Engineer: The starting design is a nanobody against an FeS cluster biogenesis domain-containing protein from Thermoactinomyces, possibly just one domain of it.

Target sequence: MEISDLAAGKLHWLLYQEQQSENHPLGVKIVSLTSGCNSPVYALEITETDPACEQENIKGIPFMWQAGEKEWIQGLKIDYDPVRRKFSLTHQHPPRMPDCPIA

Starting nanobody: QVQLVESGGGLVQAGGSLRLSCAASRSDVRIATMGWYRQAPGKQRELVADISDGGRTNYADSVKGRFTIARDNAKNTAYLQMNSLKPEDTAVYYCNAEMKGINGPDLWGQGTQVTVSS

Predicted starting complex, target first:
């Protein structure tokens, strides 16, 4: 999993802001979403760290995800578009679904 | 992975009723809004009804008083009770879930055909 410096800086800022109102340690949870055969879409949630999740610290950010999803998460690239104020989550080498005609 | 599982469509005579269901495949995800959109052939997709995690509902004018949306947050499941169905309600109904994530993506179901015969 890769994260750009801009996305990392934005996540650090968001974690800092959210931590001011929370007594528990926070992390960034990556939630994999699917609508059938399409490549997964991902949600980022700032939430309490969960020992049942798999975790990885990247650029000082505690990322976590549901156990068993590491193969999907490993190829993930996280970037931030400061003009649109949006994160982008993409695969460098997306998983291939043979003969899957969903667009 | 999380997906939406839809059920409850089909063929019904005018004046009849159907109940649509839409469940997220896991309950450990946070969903802000669940709802249905519909698309008839040659028409744009339109909102039918949605419901927030706090229970606030919104309905299209064309379905007010006939359709009722409800949600079970513990199961991440929404229900659309469709009463007094009309031929103009004929469409593909798509479940939608608006995620609570900081990047805010939507998750869509594959769609359920509802056909109302006269």
């Amino acid at each position: 999993m890769e994260i750009s410096d801009l996305a990392a800086g934005k996540l650090h800022w968001l974690l800092y802001q959210e931590q001011q109102s929370e007594n528990h340690p926070l992390g960034v949870k990556i939630v994999s979403l699917t609508s059938g055969c399409n490549s997964p879409v991902y949600a980022l949630e700032i939430t309490e760290t969960d020992p049942a999740c798999e975790q990885e610290n990247i650029k000082g950010i505690p990322f976590m995800w549901q156990a068993g999803e590491k193969e999907w998460i490993q190829g993930l690239k996280i970037d931030y578009d400061p003009v649109r104020r949006k994160f982008s989550l993409t695969h460098q080498h997306p998983p291939r679904m043979p003969d899957c005609p969903i667009a | 992975q999380v997906q939406l599982v839809e059920s409850g469509g089909g063929l019904v005579q005018a004046g009849g009723s159907l109940r649509l269901s839409c469940a997220a495949s896991r309950s450990d995800v946070r969903i802000a809004t669940m709802g249905w959109y519909r698309q008839a052939p040659g028409k744009q997709r339109e909102l039918v009804a949605d419901i927030s995690d706090g229970g606030r509902t919104n309905y299209a004018d064309s379905v007010k008083g006939r359709f009722t949306i409800a949600r079970d947050n513990a199961k991440n499941t929404a229900y659309l009770q469709m009463n007094s169905l009309k031929p103009e309600d004929t469409a593909v109904y798509y479940c939608n879930a608006e995620m609570k994530g900081i990047n805010g993506p939507d998750l869509w179901g594959q769609g359920t055909q509802v056909t109302v015969s006269s």

How does it sit?

Analyst: The prediction cannot place it reliably on the target. All structures here are computed, and every statement about binding comes from assessing those modelled interfaces, not from measurement. Numbering runs sequentially along each chain, without an antibody scheme. Each candidate mutates the template, our best nanobody so far.

Engineer: What about D28S, which removes an acidic side chain from CDR1?

Analyst: Asp28 has no known partner, since the template's position is uncertain. Predicted affinity decreases, and the serine version is also unplaced.

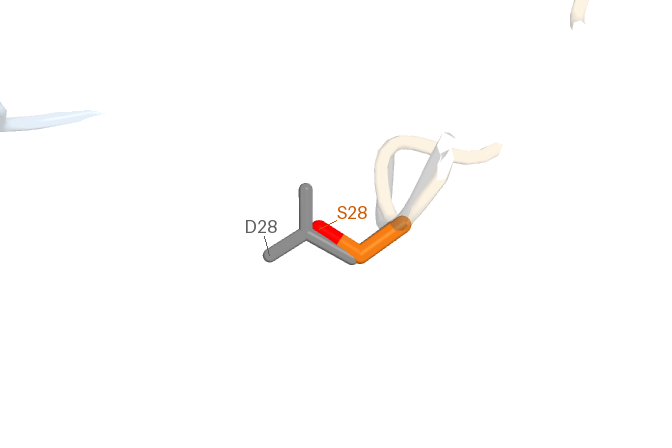
D28S is shown with no target residue nearby, in a scheme where old side chains are gray, new ones orange and target residues blue. These views use one predicted model apiece and draw its polar contacts as dashes; the text counts only contacts that most of the models share.

Engineer: And D106Q, replacing a CDR3 aspartate with a neutral amide?

Analyst: Predicted affinity is essentially unchanged. Neither version has a dependable interface, and the template keeps Asp106.

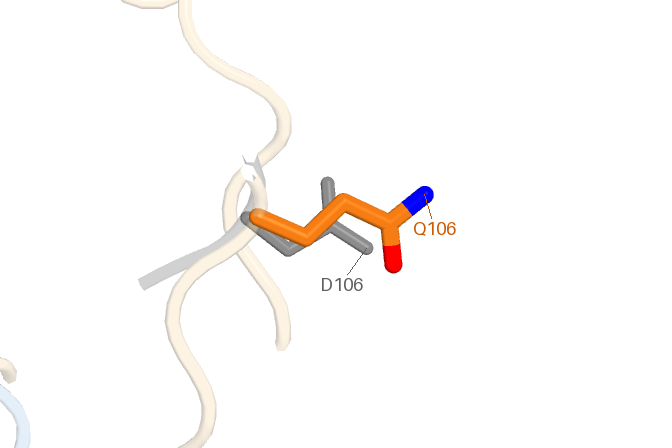
D106Q is shown with no target residue close enough to draw.

Engineer: D28I/I102M makes CDR1 more hydrophobic and puts a flexible methionine in CDR3.

Analyst: That candidate is a poorer predicted binder. Its placement remains uncertain, so contacts offer no explanation.

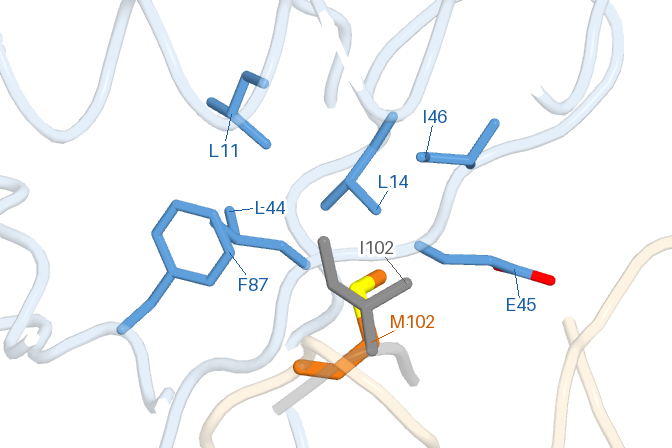
I102M is shown with target residues including Leu44, Ile46 and Phe87.

Engineer: What if CDR1 trades two opposite charges for an aromatic ring and an amide, with R26Y/D28Q?

Analyst: The predicted effect is negative, and no clear binding mode emerges.

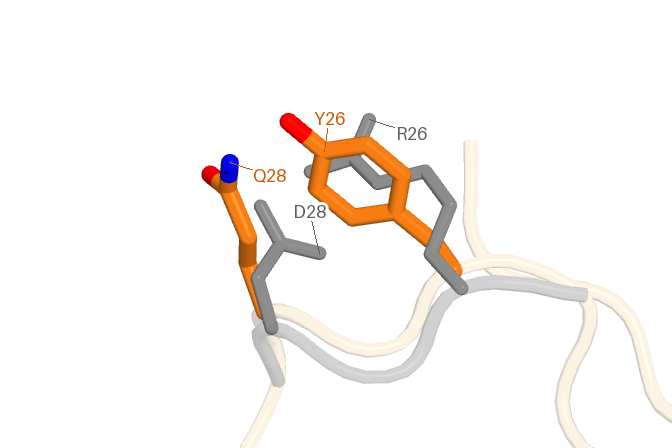
R26Y/D28Q is shown without nearby target residues.

Engineer: R26L/I102T adds a hydrophobic side chain to CDR1 and makes CDR3 more polar.

Analyst: Predicted affinity falls. With no trustworthy contacts before or after, I cannot say which mutation is responsible.

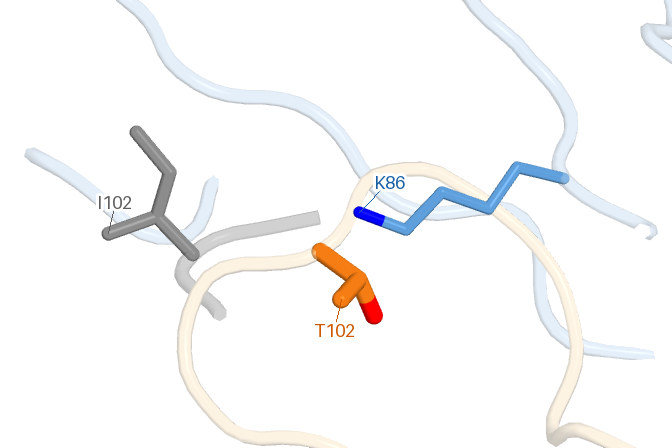
I102T is shown with target Lys86.

Engineer: How about G101P/I102Y, which should stiffen CDR3 and add bulk?

Analyst: The pair is predicted to diminish binding, and the nanobody still has no settled position.

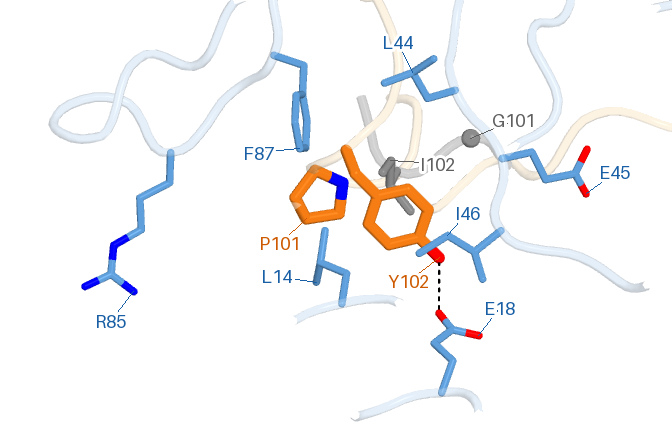
G101P/I102Y is shown with target residues including Leu44, Ile46 and Phe87.

Engineer: R30Q/N103K removes a positive charge from CDR1 and adds one to CDR3.

Analyst: It is a poorer predicted binder, again without an interface reliable enough to interpret.

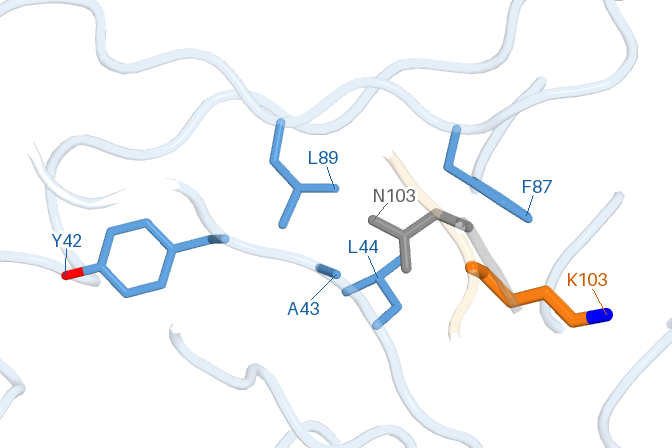
N103K is shown with target Tyr42, Ala43, Leu44, Phe87 and Leu89.

Engineer: D28E/G101R lengthens the CDR1 acid and gives a CDR3 glycine a long, basic side chain.

Analyst: Predicted affinity decreases, and the placement stays unresolved. The starting design remains the template.

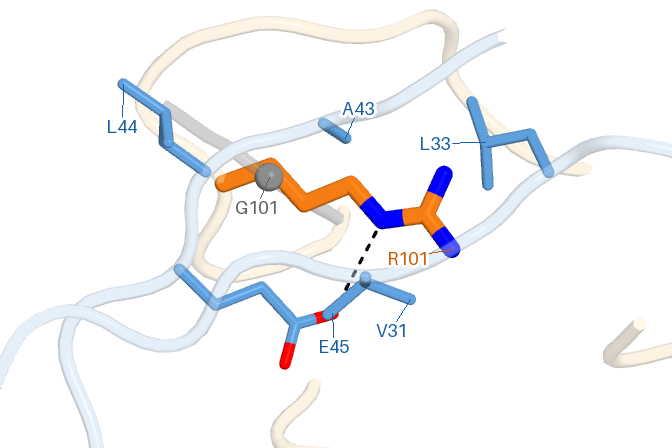
G101R is shown with target residues including Leu33, Ala43 and Glu45.

Engineer: What about M99F/G104R, bringing an aromatic ring and an arginine into CDR3?

Analyst: The old residues have no assignable contacts. Predicted affinity rises sharply, and this becomes the template, now with a defined position on the target. Binder Phe99 rests against target Leu33, while Arg104 has no consistent partner. The ring may supply a firm hydrophobic contact, and replacing glycine may restrict the loop, but the two mutations arrive together and share the credit.

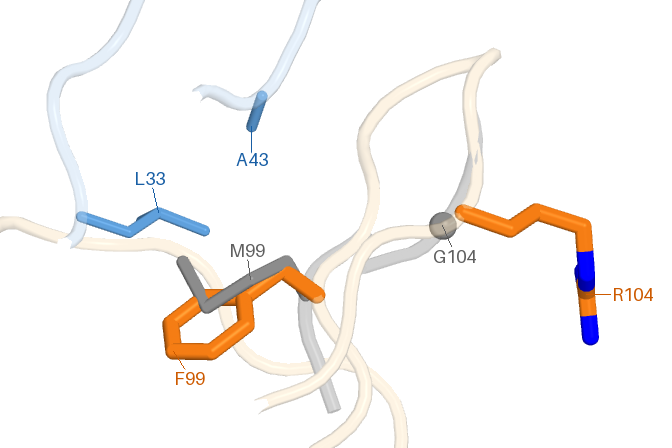
M99F/G104R is shown with target Leu33 and Ala43.

Engineer: How does T33I fare? Binder Thr33, in CDR1, makes no lasting contact with the target.

Analyst: The predicted effect is negative. Isoleucine finds no partner either, and the backbone hydrogen bond between binder Val2 and target Leu33 disappears. The effect seems indirect, perhaps a small shift in how the nanobody sits.

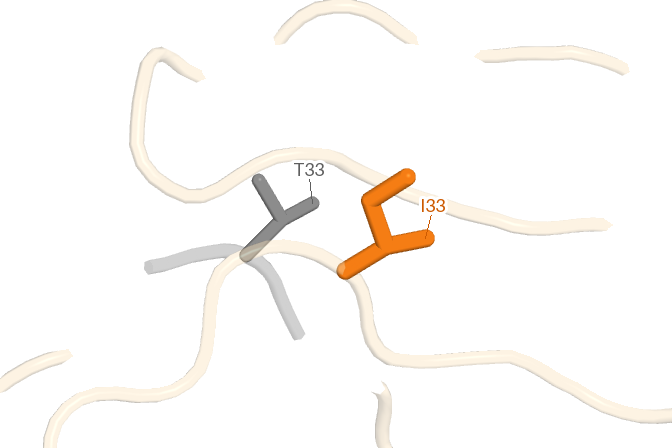
T33I is shown with no target residue in drawing range.

Engineer: Take I102V/N103F. What do those CDR3 residues touch?

Analyst: Binder Ile102 forms a backbone-to-backbone hydrogen bond with target Leu44 and nestles against Leu44, Ile46 and Phe87. Binder Asn103 hydrogen bonds to the backbone of target Tyr42 and Leu44, and contacts Ala43, Leu44 and Leu89. With the mutations, predicted affinity falls steeply, and the defined placement is lost. Valine would fill less of the hydrophobic patch, and a phenylalanine side chain cannot make the amide's hydrogen bonds. Either could matter.

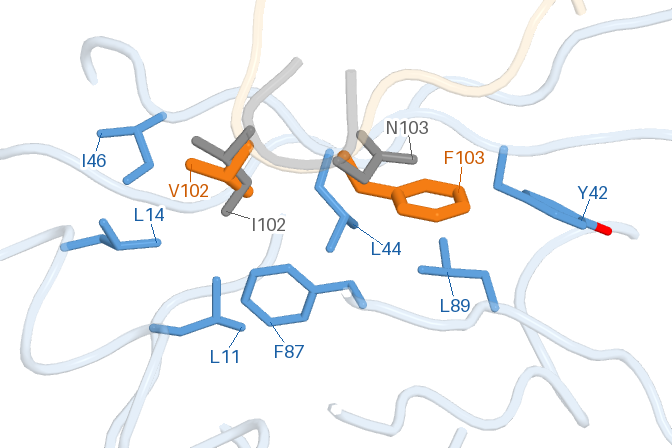
I102V/N103F is shown with target residues including Tyr42, Leu44, Ile46 and Phe87.

Engineer: F99W/N103F enlarges the ring on target Leu33 and again replaces the asparagine bonded to the target's backbone.

Analyst: This is a far poorer predicted binder, with no reliable placement. N103F is common to both of these candidates, which casts suspicion on it, but it never appears alone. Tryptophan may also be too bulky.

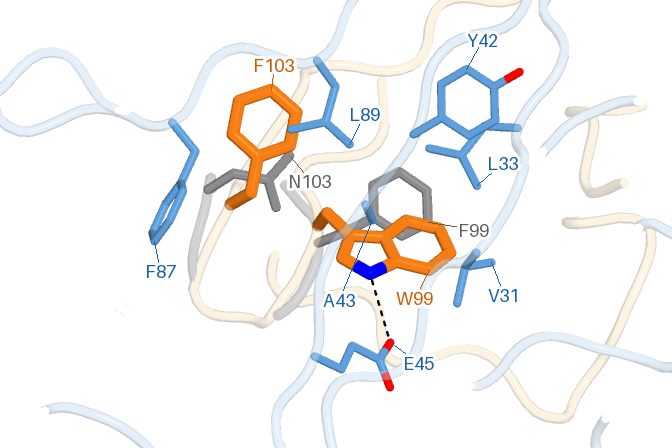
F99W/N103F is shown with target residues including Leu33, Tyr42 and Ala43.

Engineer: And L107V? Binder Leu107, in CDR3, lies against target Thr34 and Val41.

Analyst: It is predicted to diminish binding greatly, and the nanobody's position becomes uncertain. Valine is one carbon smaller, so it may not fill the space against the target well enough to hold this end of the loop.

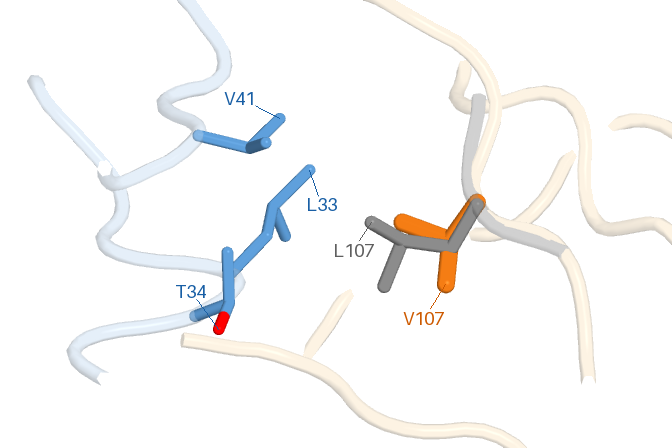
L107V is overlaid on the template's pose, with target Leu33, Thr34 and Val41.

Engineer: F99G removes the side chain that touches target Leu33.

Analyst: Predicted affinity decreases drastically, and the binding mode is no longer defined. This single mutation shows that position 99 matters in the model, probably because glycine both gives up the hydrophobic contact and loosens CDR3.

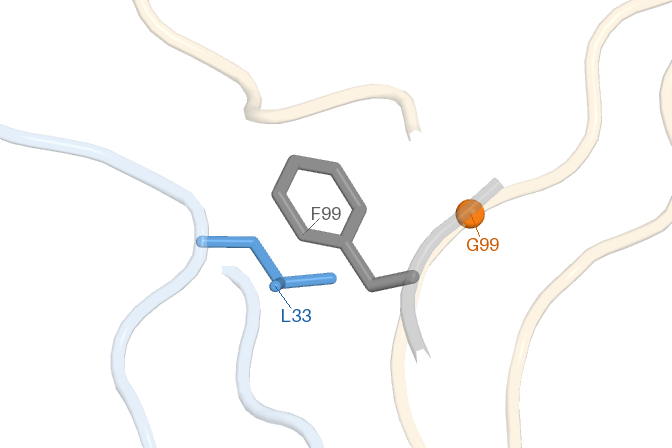
F99G is shown with target Leu33.

Engineer: R30E/N103D introduces two acids. Binder Arg30 has a salt bridge with target Glu45, and Asn103 has its bonds to the backbone of target Tyr42 and Leu44.

Analyst: The predicted effect is negative. Binder Glu30 reaches target Glu45 only through its own backbone, and Asp103 moves to touch target Lys86 and bond to the backbone of Phe87. Binder Leu107 loses target Val41. At the binder's N-terminus, Val2 swaps its backbone bond with target Leu33 for bonds with Ser32 and Thr34, and Gln1 gains one to Glu69.

The charge reversal probably costs the attraction to Glu45, while aspartate, unlike asparagine, cannot donate a hydrogen bond to a backbone carbonyl. Their contributions cannot be separated.

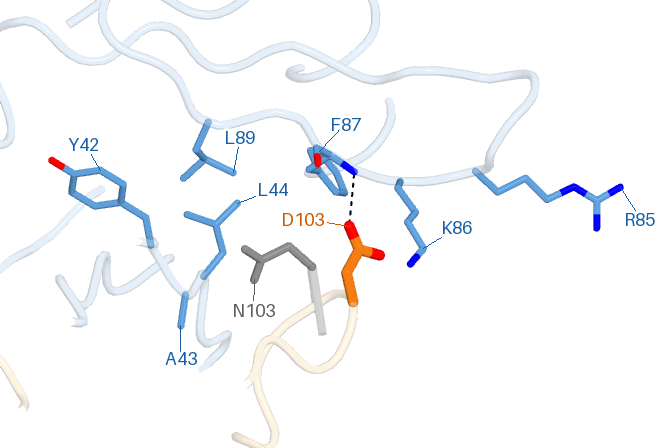
N103D is shown with target residues including Tyr42, Leu44, Lys86 and Phe87.

Engineer: What about F99V, a small hydrophobic side chain in place of the ring on target Leu33?

Analyst: Predicted affinity falls, though less than with glycine. Valine still touches target Leu33, so a modest side chain seems enough to preserve the contact, while phenylalanine probably covers it better. The template keeps Phe99.

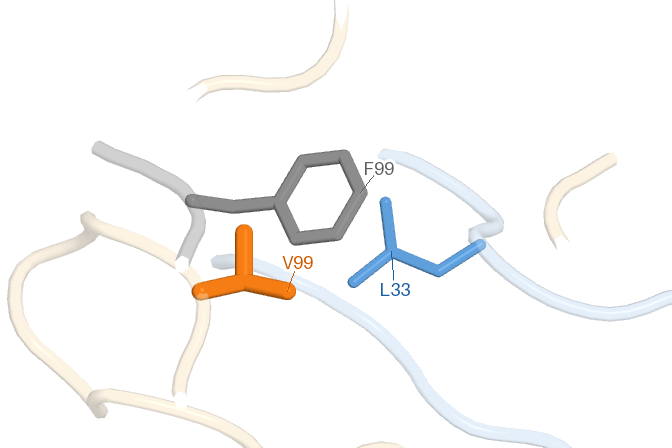
F99V is shown with target Leu33.

Engineer: What does D106Q do on the M99F/G104R template? Binder Asp106 has no persistent target contact there.

Analyst: Predicted affinity increases, and the mutation joins the template. Gln106 only grazes target Val41, and most changes lie elsewhere. Binder Gln1 gains a backbone hydrogen bond to target Glu69 and contact with Trp72, and Val2 shifts its backbone pairing from target Leu33 to Ser32. Binder Asn103 loses target Leu89, and Leu107 loses Val41.

Removing the charge may let the interface settle differently, though the residue's own contact explains little. The same mutation is neutral on the starting design, perhaps because there is no stable interface there to adjust.

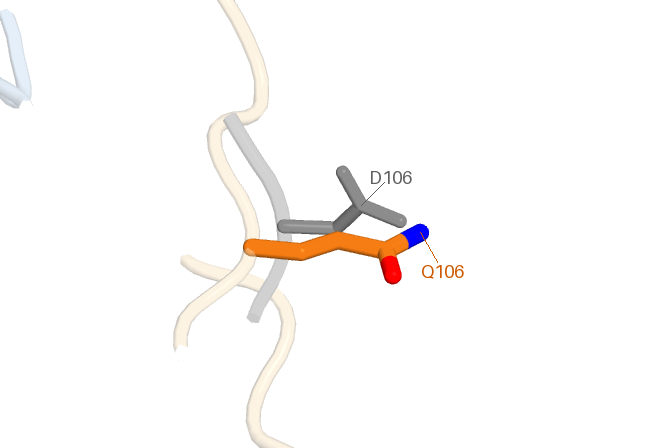
D106Q is shown on the M99F/G104R background, with no target residue drawn.

Engineer: And R30K/L107I? In this template, the backbone of binder Arg30 bonds to target Glu45, and Leu107 touches target Leu33, Thr34 and Ser35.

Analyst: The pair is predicted to boost binding and is carried forward. Lys30 keeps the backbone bond, lies against target Glu45 and adds a hydrogen bond to Thr47. Ile107 retains target Leu33 and Thr34, and the backbone of binder Trp108 now bonds to target Ser35. Binder Gln1 loses its bond to target Glu69, and Gln3 its contact with Thr34.

Lysine preserves the positive charge near Glu45, and isoleucine, unlike valine, preserves leucine's volume. Both plausibly suit their sites, but neither is isolated.

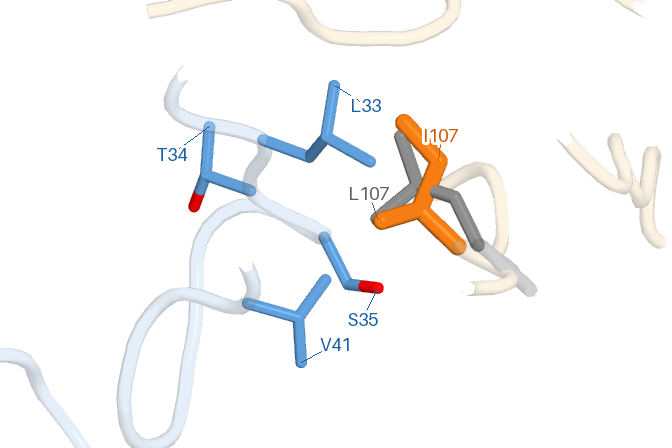
L107I is shown with target Leu33, Thr34, Ser35 and Val41.

Engineer: Which design is best overall?

Analyst: The one carrying R30K/M99F/G104R/D106Q/L107I. It is a far better predicted binder than the start, with a confidently modelled interface.

Final nanobody: QVQLVESGGGLVQAGGSLRLSCAASRSDVKIATMGWYRQAPGKQRELVADISDGGRTNYADSVKGRFTIARDNAKNTAYLQMNSLKPEDTAVYYCNAEFKGINRPQIWGQGTQVTVSS

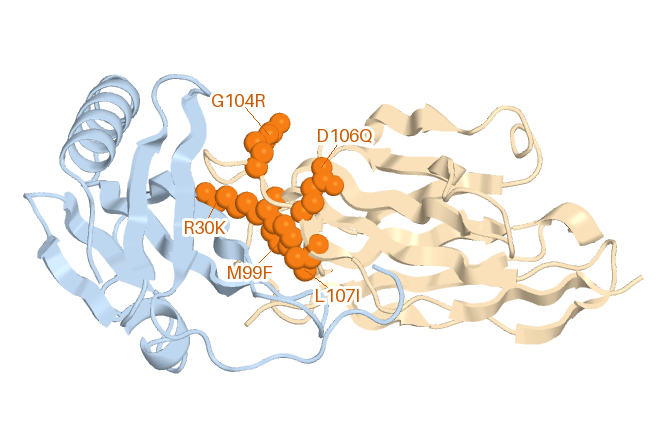
The final complex shows the target in pale blue, the binder in pale orange and the side chains that differ from the start as orange spheres.

Engineer: So what does this target want from a binder?

Analyst: The predictions favor hydrophobic cover for its strand residues, together with hydrogen bonds to their backbone. Target Leu33 is central, met by binder Val2, Phe99, Pro105 and Ile107. Phenylalanine does best among the residues tried at 99, and 107 suits leucine or isoleucine. Binder Ile102 covers target Leu44, Ile46 and Phe87, while the Asn103 amide bonds to the backbone of target Tyr42 and Leu44, although mutations at these two positions always come in pairs.

Around that core, binder Val2 pairs with the backbone of target Ser32 and Thr34. CDR1 supplies complementary charges: binder Arg26 and Asp28 form salt bridges with target Glu69 and Lys29 respectively, though Arg26 also lies near the like-charged Lys29, and binder Lys30 sits by target Glu45. At binder position 106, neutral glutamine is preferred to aspartate.

The predictions argue against shrinking binder positions 99 or 107 and against isoleucine at 33. Less certainly, they also discourage an acid at 30 and an aromatic or acidic replacement for Asn103.